# Editing a minibinder against RegX3

The target was RegX3, an OmpR-family two-component response regulator from Flavobacterium.

Target sequence: MNTIPNLLIIENDTMTSDILSIILEREKFNLTIAKDGNEAISLVQKKPFDLILIAILIPPRSGLEVINYLSKNYPNIPIVALSNLADEEKTVEEAFQLGVSDFIAKPFNPNELLLRIKRLLKK

Starting binder: QDFFSESDVELIIEKAREIGSPEAREALEEARFFFEEFEEEEDEDEKELLEELMFLVVRRLFELVRENQ

Predicted starting complex, target first:
Amino acid sequence: MNTIPNLLIIENDTMTSDILSIILEREKFNLTIAKDGNEAISLVQKKPFDLILIAILIPPRSGLEVINYLSKNYPNIPIVALSNLADEEKTVEEAFQLGVSDFIAKPFNPNELLLRIKRLLKK
Amino acid sequence: QDFFSESDVELIIEKAREIGSPEAREALEEARFFFEEFEEEEDEDEKELLEELMFLVVRRLFELVRENQ
């Protein structure tokens, strides 16, 4: 019997988190949304997550700072960075060097998003 | 939130384009993307999902235009 994966979405923008929720709920994931890095850190300390989706730009902390914290303290949880097509290549490269498992650019193709997430959850 | 007619959507897109804010530009790009995906998709369940996403983004466009008034 498969357990229902728990996904944490770290995203300040409500339109983006709503889009993600609509796409991801098709697969019976349990979704938790954090609107900033401090909320996200509190949540990962409270309960286990199987995968984290995180926007690179989230106030008040940079998403890169949160990625660094998560990759160091929770190295077994895959992290998917969410980027805008206008995001600087340098920032995307820094997220990769901090240990993100994948990068997904907005606008989200639903089938591509689901395929990438499911691949990471198989581990 | 309100149900949208085709003429209402066309008007809101025009008004959102005039705002020019980063938020409006992103919502317009998302709407175009999901509409193009909807036009190309043949699977009815996938078309339904894309239509739902289009609705969400159009609703966001209405909110942005209203806030700008």
């Amino acid at each position: 019997m498969n357990t229902i994966p728990n996904l944490l979405i770290i995203e300040n923008d409500t339109m983006t988190s709503d889009i993600l929720s609509i796409i991801l709920e098709r697969e019976k994931f349990n979704l938790t949304i954090a609107k900033d890095g401090n909320e996200a850190i509190s949540l990962v300390q409270k309960k286990p997550f199987d995968l984290i989706l995180i926007a690179i730009l989230i106030p008040p902390r940079s998403g890169l700072e949160v990625i660094n914290y998560l990759s160091k303290n929770y190295p077994n949880i895959p992290i998917v960075a969410l980027s805008n097509l206008a995001d600087e290549e340098k920032t995307v490269e820094e997220a990769f060097q901090l240990g993100v498992s994948d990068f997904i650019a907005k606008p989200f193709n639903p089938n591509e998003l689901l395929l990438r997430i499911k691949r990471l959850l198989k581990k | 939130q309100d149900f949208f007619s085709e003429s209402d959507v066309e008007l809101i897109i025009e008004k959102a384009r005039e705002i020019g804010s980063p938020e409006a530009r992103e919502a317009l790009e998302e709407a175009r993307f999901f509409f193009e995906e909807f036009e190309e998709e043949e699977d009815e369940d996938e078309k339904e999902l894309l239509e739902e996403l289009m609705f969400l983004v159009v609703r966001r466009l209405f909110e942005l235009v209203r806030e700008n008034q």

Every structure and effect described here was computed, not measured.

## E52F+V57Y

With E52F+V57Y in the sequence, predicted affinity was far lower. On binder helix 3, Y57 added target I19 to the valine's contact with target M15, but F52 only grazed target I22, which E52 had lain against. Binder F34 and L53 lost target I19 and I22 respectively, so the rings may have disturbed existing packing.

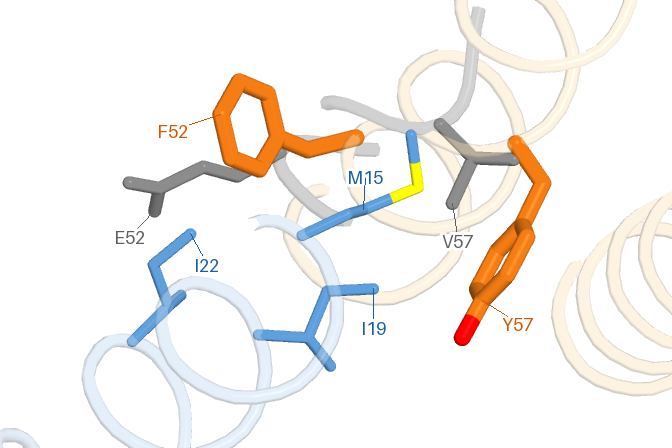
V57Y and E52F near target M15, I19 and I22, with old side chains gray, new ones orange and target residues blue. These views use one predicted model apiece and draw its polar contacts as dashes; only those that persist from model to model count as bonds in the text.

## E26A+E46I

The E26A+E46I mutant was predicted to bind more weakly than the parent, still the starting design. A26, on helix 2, escaped a like-charge approach to target D13 but gave up a salt bridge to target K106 and most contact with M15. I46, on helix 3, lost the bridge to target R26. Either lost ion pair could have mattered.

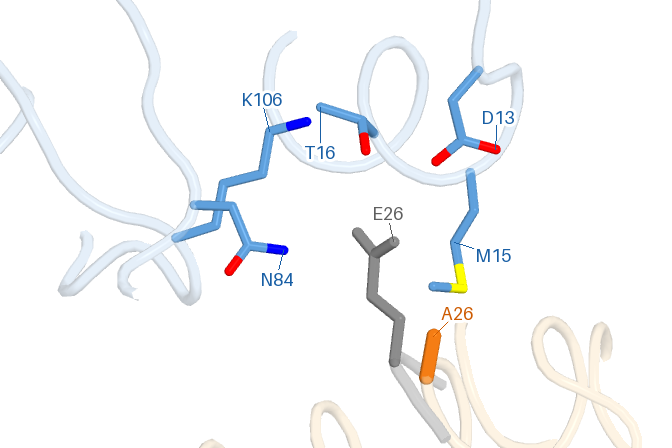
E26A beside target D13, M15 and K106.

## A27L+E46W+L49Y+E52M

The A27L+E46W+L49Y+E52M substitutions sharply reduced predicted affinity. The original residues had met target M15, R26, P110 and I22. Crowding was plausible, but the mutant could not be placed reliably on the target, so its contacts offered no explanation.

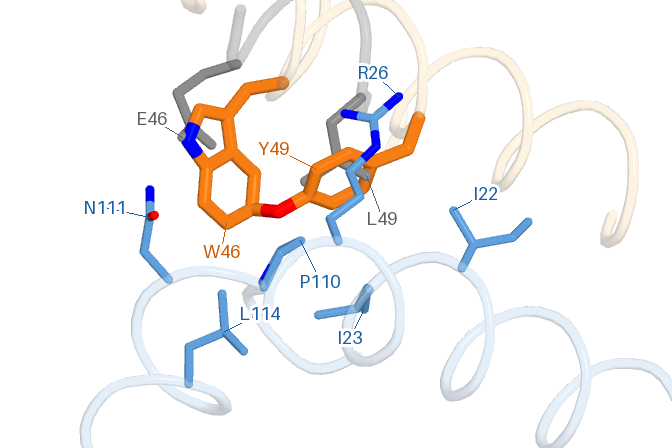
L49Y and E46W near target I22, R26 and P110.

## L49Y+R60E

With L49Y+R60E, modelled association seemed to deteriorate greatly. On helix 3, L49 had rested against target R26 and P110, and R60 against target M15. Again the binding geometry was uncertain. A glutamate near target D18 might have been repelled, but the edits were not separated.

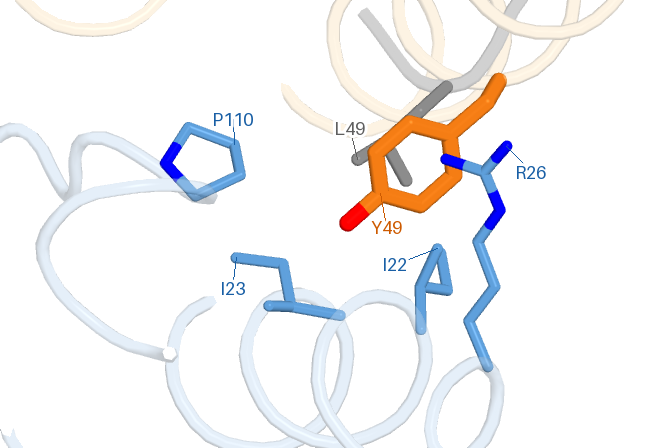
L49Y among target I22, I23, R26 and P110.

## E37F

Judged against the parent, E37F conferred much poorer predicted binding. Both side chains at this helix 2 position only brushed target N109, so the contacts did not account for the loss.

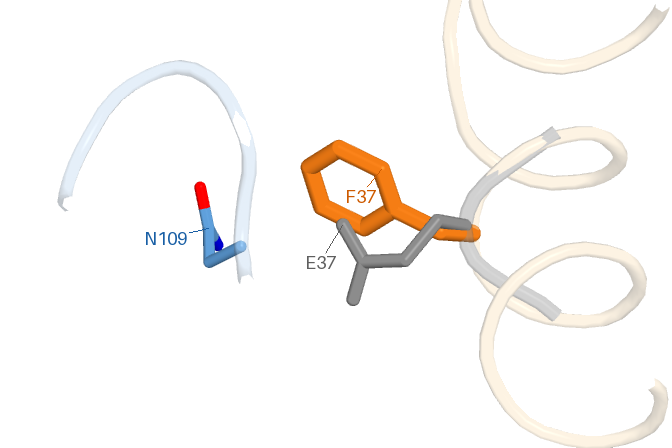
E37F next to target N109.

## F34R+E37S+L53M+R60Q

Predicted binding after F34R+E37S+L53M+R60Q was far weaker. R34 traded packing against target I19 for a hydrogen bond to the target F108 backbone, and M53 left I19 while gaining target P110. S37 made no lasting contact, and Q60 added a hydrogen bond to target D18. The new polar bonds perhaps could not repay the altered hydrophobic packing around I19.

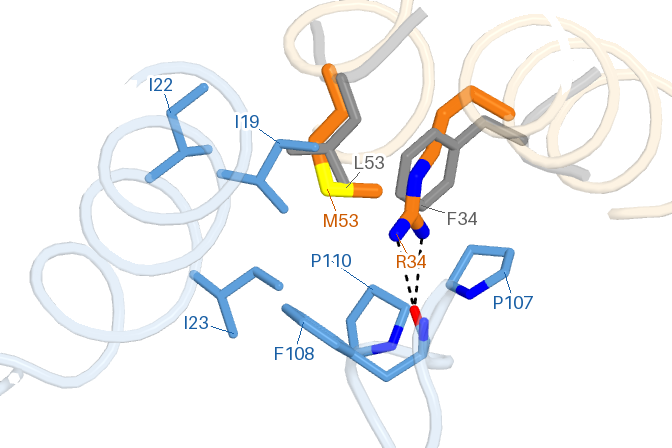
L53M and F34R around target I19, I22, F108 and P110.

## R60Y

Once R60Y was in the sequence, predicted affinity was higher. Arginine had lain against target M15; tyrosine kept that contact, added target T14 and hydrogen-bonded to target D18. A ring with a polar tip probably suited this boundary between nonpolar and acidic surface. This mutant became the parent.

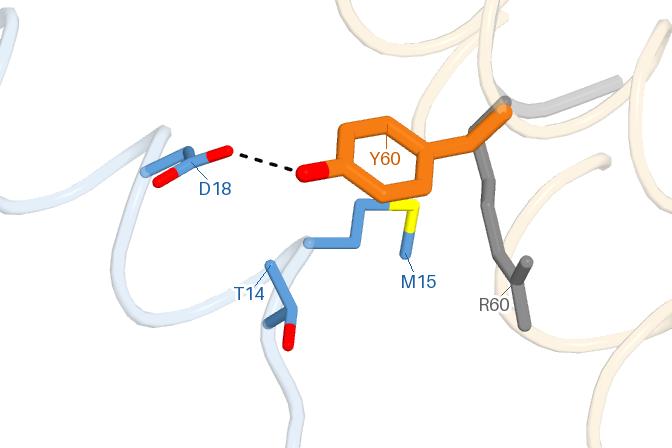
R60Y with target T14, M15 and D18.

## E26Q+F33T+D45Q+L56Y

The E26Q+F33T+D45Q+L56Y mutant was predicted to bind far more weakly than the new parent. Y56, on helix 3, extended the leucine's contacts with target D18 and I19 to M15 and I22. Q26 swapped the bridge to target K106 for a hydrogen bond to T16, and T33 kept only target P107.

Q45 formed a backbone hydrogen bond with target R26, but binder E46 lost its bridge there and V57 lost target M15. The additions may have displaced more useful contacts.

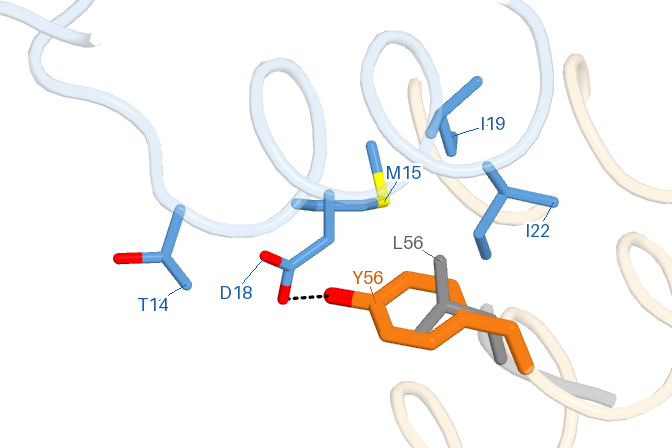
L56Y against target M15, D18, I19 and I22.

## E30N+F33V

The E30N+F33V substitutions were roughly neutral for predicted affinity and were not kept. Both helix 2 residues still met target P107, although V33 lacked the phenylalanine's reach to target F108 and N109. Binder F34 picked up target P110 as L49 lost it. The ring at 33 thus looked dispensable.

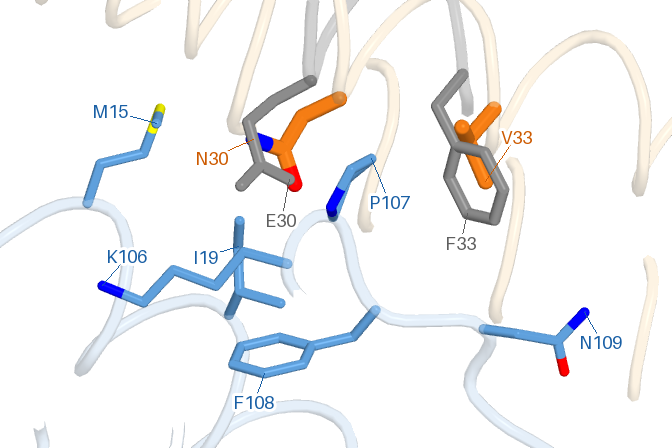
E30N and F33V along target P107, F108 and N109.

## E26A+E29R+E30Q+L49Y

With E26A+E29R+E30Q+L49Y, modelled association seemed to improve, and all four edits were carried forward. On helix 2, R29 lay against target L85 and P107, where glutamate had only skimmed P107. Q30 kept P107, added target I19 and F108, and hydrogen-bonded to the F108 backbone, as an amide donor can. A26 withdrew from both target D13 and K106, while Y49 exchanged target P110 for I22 and kept R26.

No edit could take sole credit, but E26A and L49Y, both present in earlier losing mutants, were evidently tolerable here.

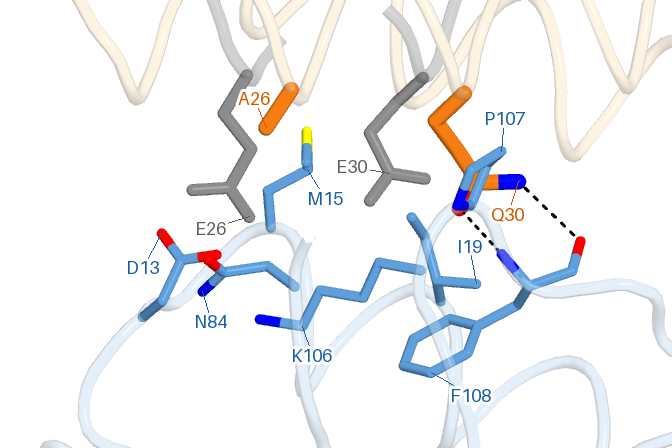
E30Q and E26A near target D13, I19, K106, P107 and F108.

## R29Q+E52Q

Relative to this parent, R29Q+E52Q conferred no clear change in predicted binding and was dropped. Q29 loosened the contact with target L85 and P107, and Q52 that with target I22, which binder L56 picked up. Neither original charge appeared essential.

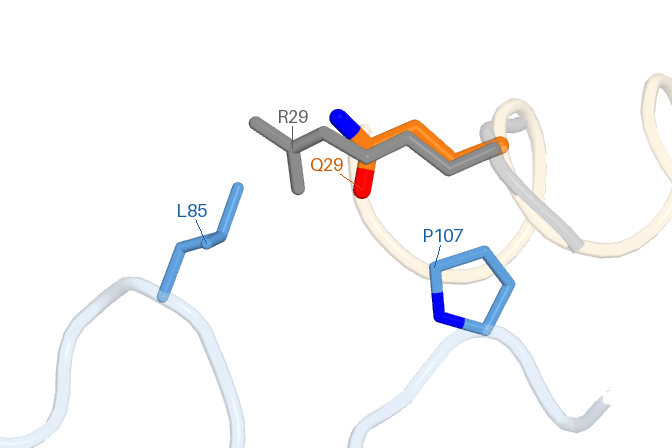
R29Q beside target L85 and P107.

## L11R

Predicted binding after L11R was about the same, and the parent stood. Neither side chain at this helix 1 position held any contact with the target.

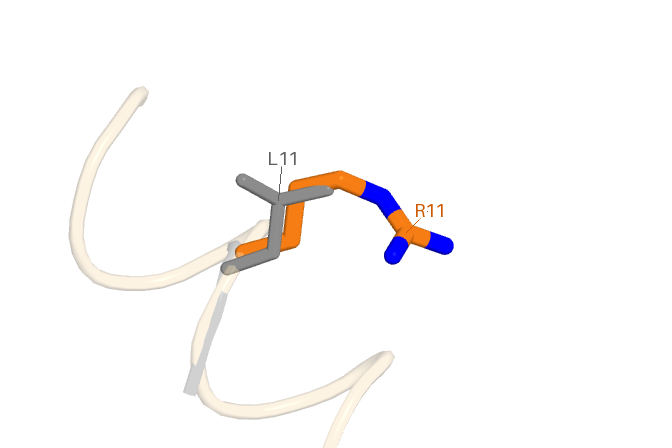
L11R, with no target residue close enough to draw.

## F33V+E37L

With F33V+E37L in place, predicted affinity was higher, and this mutant became the parent. V33 again kept target P107 and gave up F108 and N109. L37 lightly touched target N109 and P110, where glutamate had no stable contact in this background.

Leucine may have offered modest nonpolar cover, although the earlier E37F result argued against hydrophobicity alone. F33V had been neutral alongside E30N, but that different background left the credit unresolved.

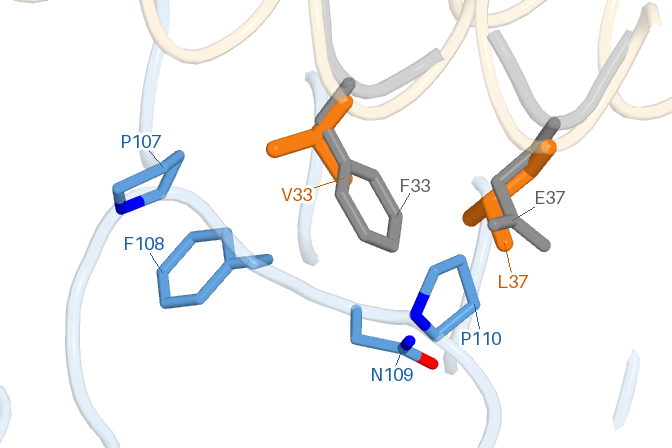
F33V and E37L along target P107, F108, N109 and P110.

## F34Y+L37S

The F34Y+L37S mutant was predicted to bind more weakly than its parent. Y34 retained target I19 and P110, while S37 lost the leucine's faint touch on P110. Binder Q30 lost packing with target F108, and binder Y49 and E52 left target I22. Added polarity at either edited site may have unsettled the fit.

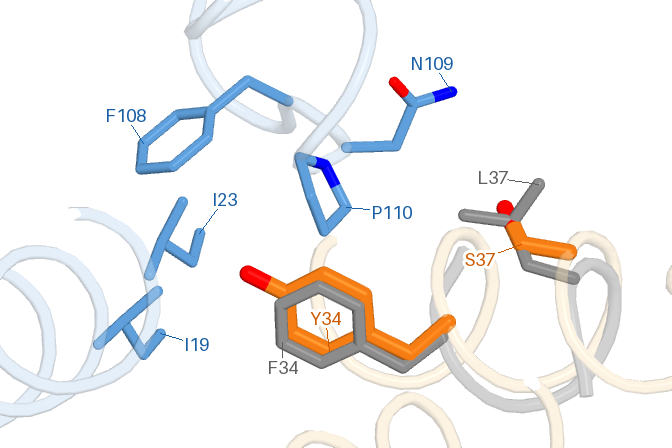
F34Y and L37S near target I19, N109 and P110.

## A27V

The A27V substitution was about neutral for predicted affinity and was not kept. Valine met target M15 from helix 2 just as alanine had. Binder Y60 gained a hydrogen bond to the target T14 backbone, without evident benefit.

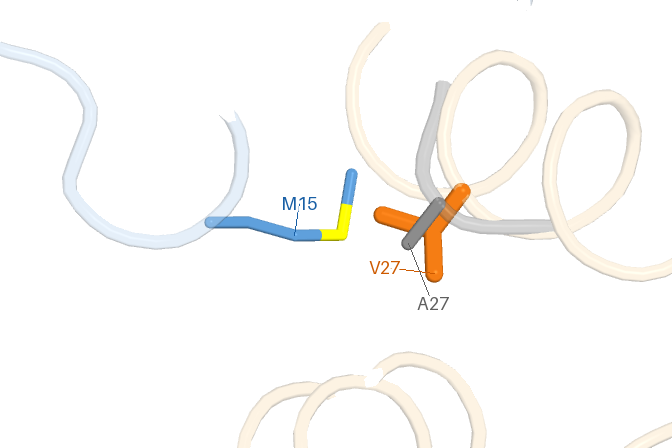
A27V against target M15.

## L11R+F38H

With L11R+F38H, modelled association seemed to hold, and the parent was retained. Neither position, on helices 1 and 2, engaged the target before or after, which fitted the lack of effect.

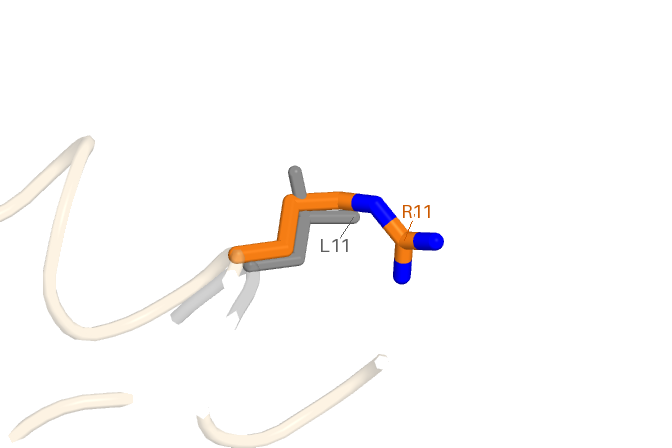
L11R, with no target residue near enough to be shown.

## The resulting design

The best design carried E26A+E29R+E30Q+F33V+E37L+L49Y+R60Y. It was predicted to bind far better than the start, with a confidently modelled interface.

Final binder: QDFFSESDVELIIEKAREIGSPEARAALRQARVFFELFEEEEDEDEKEYLEELMFLVVRYLFELVRENQ

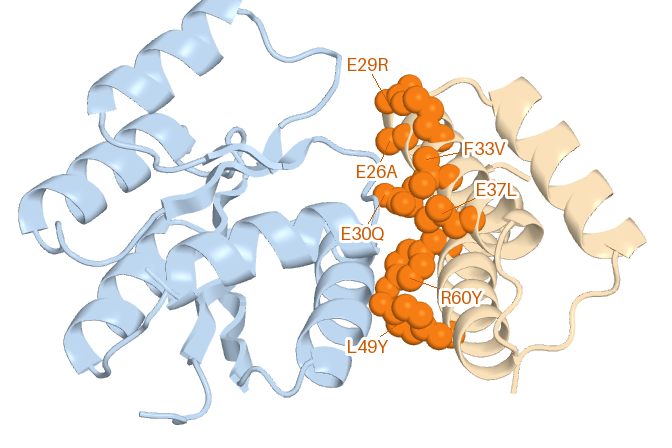
The whole final complex, with the target pale blue, the binder pale orange and side chains that differ from the start as orange spheres.

## What this target wants

The predictions favored nonpolar cover for the target's helical patch of M15, I19, I22 and I23, supplied by binder A27, F34, L53, L56 and V57. At one edge, tyrosine at binder 60 combined packing with a hydrogen bond to target D18; it was the only gain traced to a single edit. At the other, binder Y49 and E46 met target R26, the glutamate through a salt bridge.

Along the target's P107 loop, the favored combination was glutamine at binder 30 to bond with the F108 backbone, valine at 33 and leucine at 37. Arginine at 29 reached target L85 but appeared replaceable, and a small residue sufficed at 27.

The predictions disfavored phenylalanine at binder 37 and, within combined edits, aromatic rings at 52, 56 and 57, more polar residues at 34, glutamate at 60 and loss of the E46 bridge. Edits away from the target, at 11 and 38, offered no predicted gain.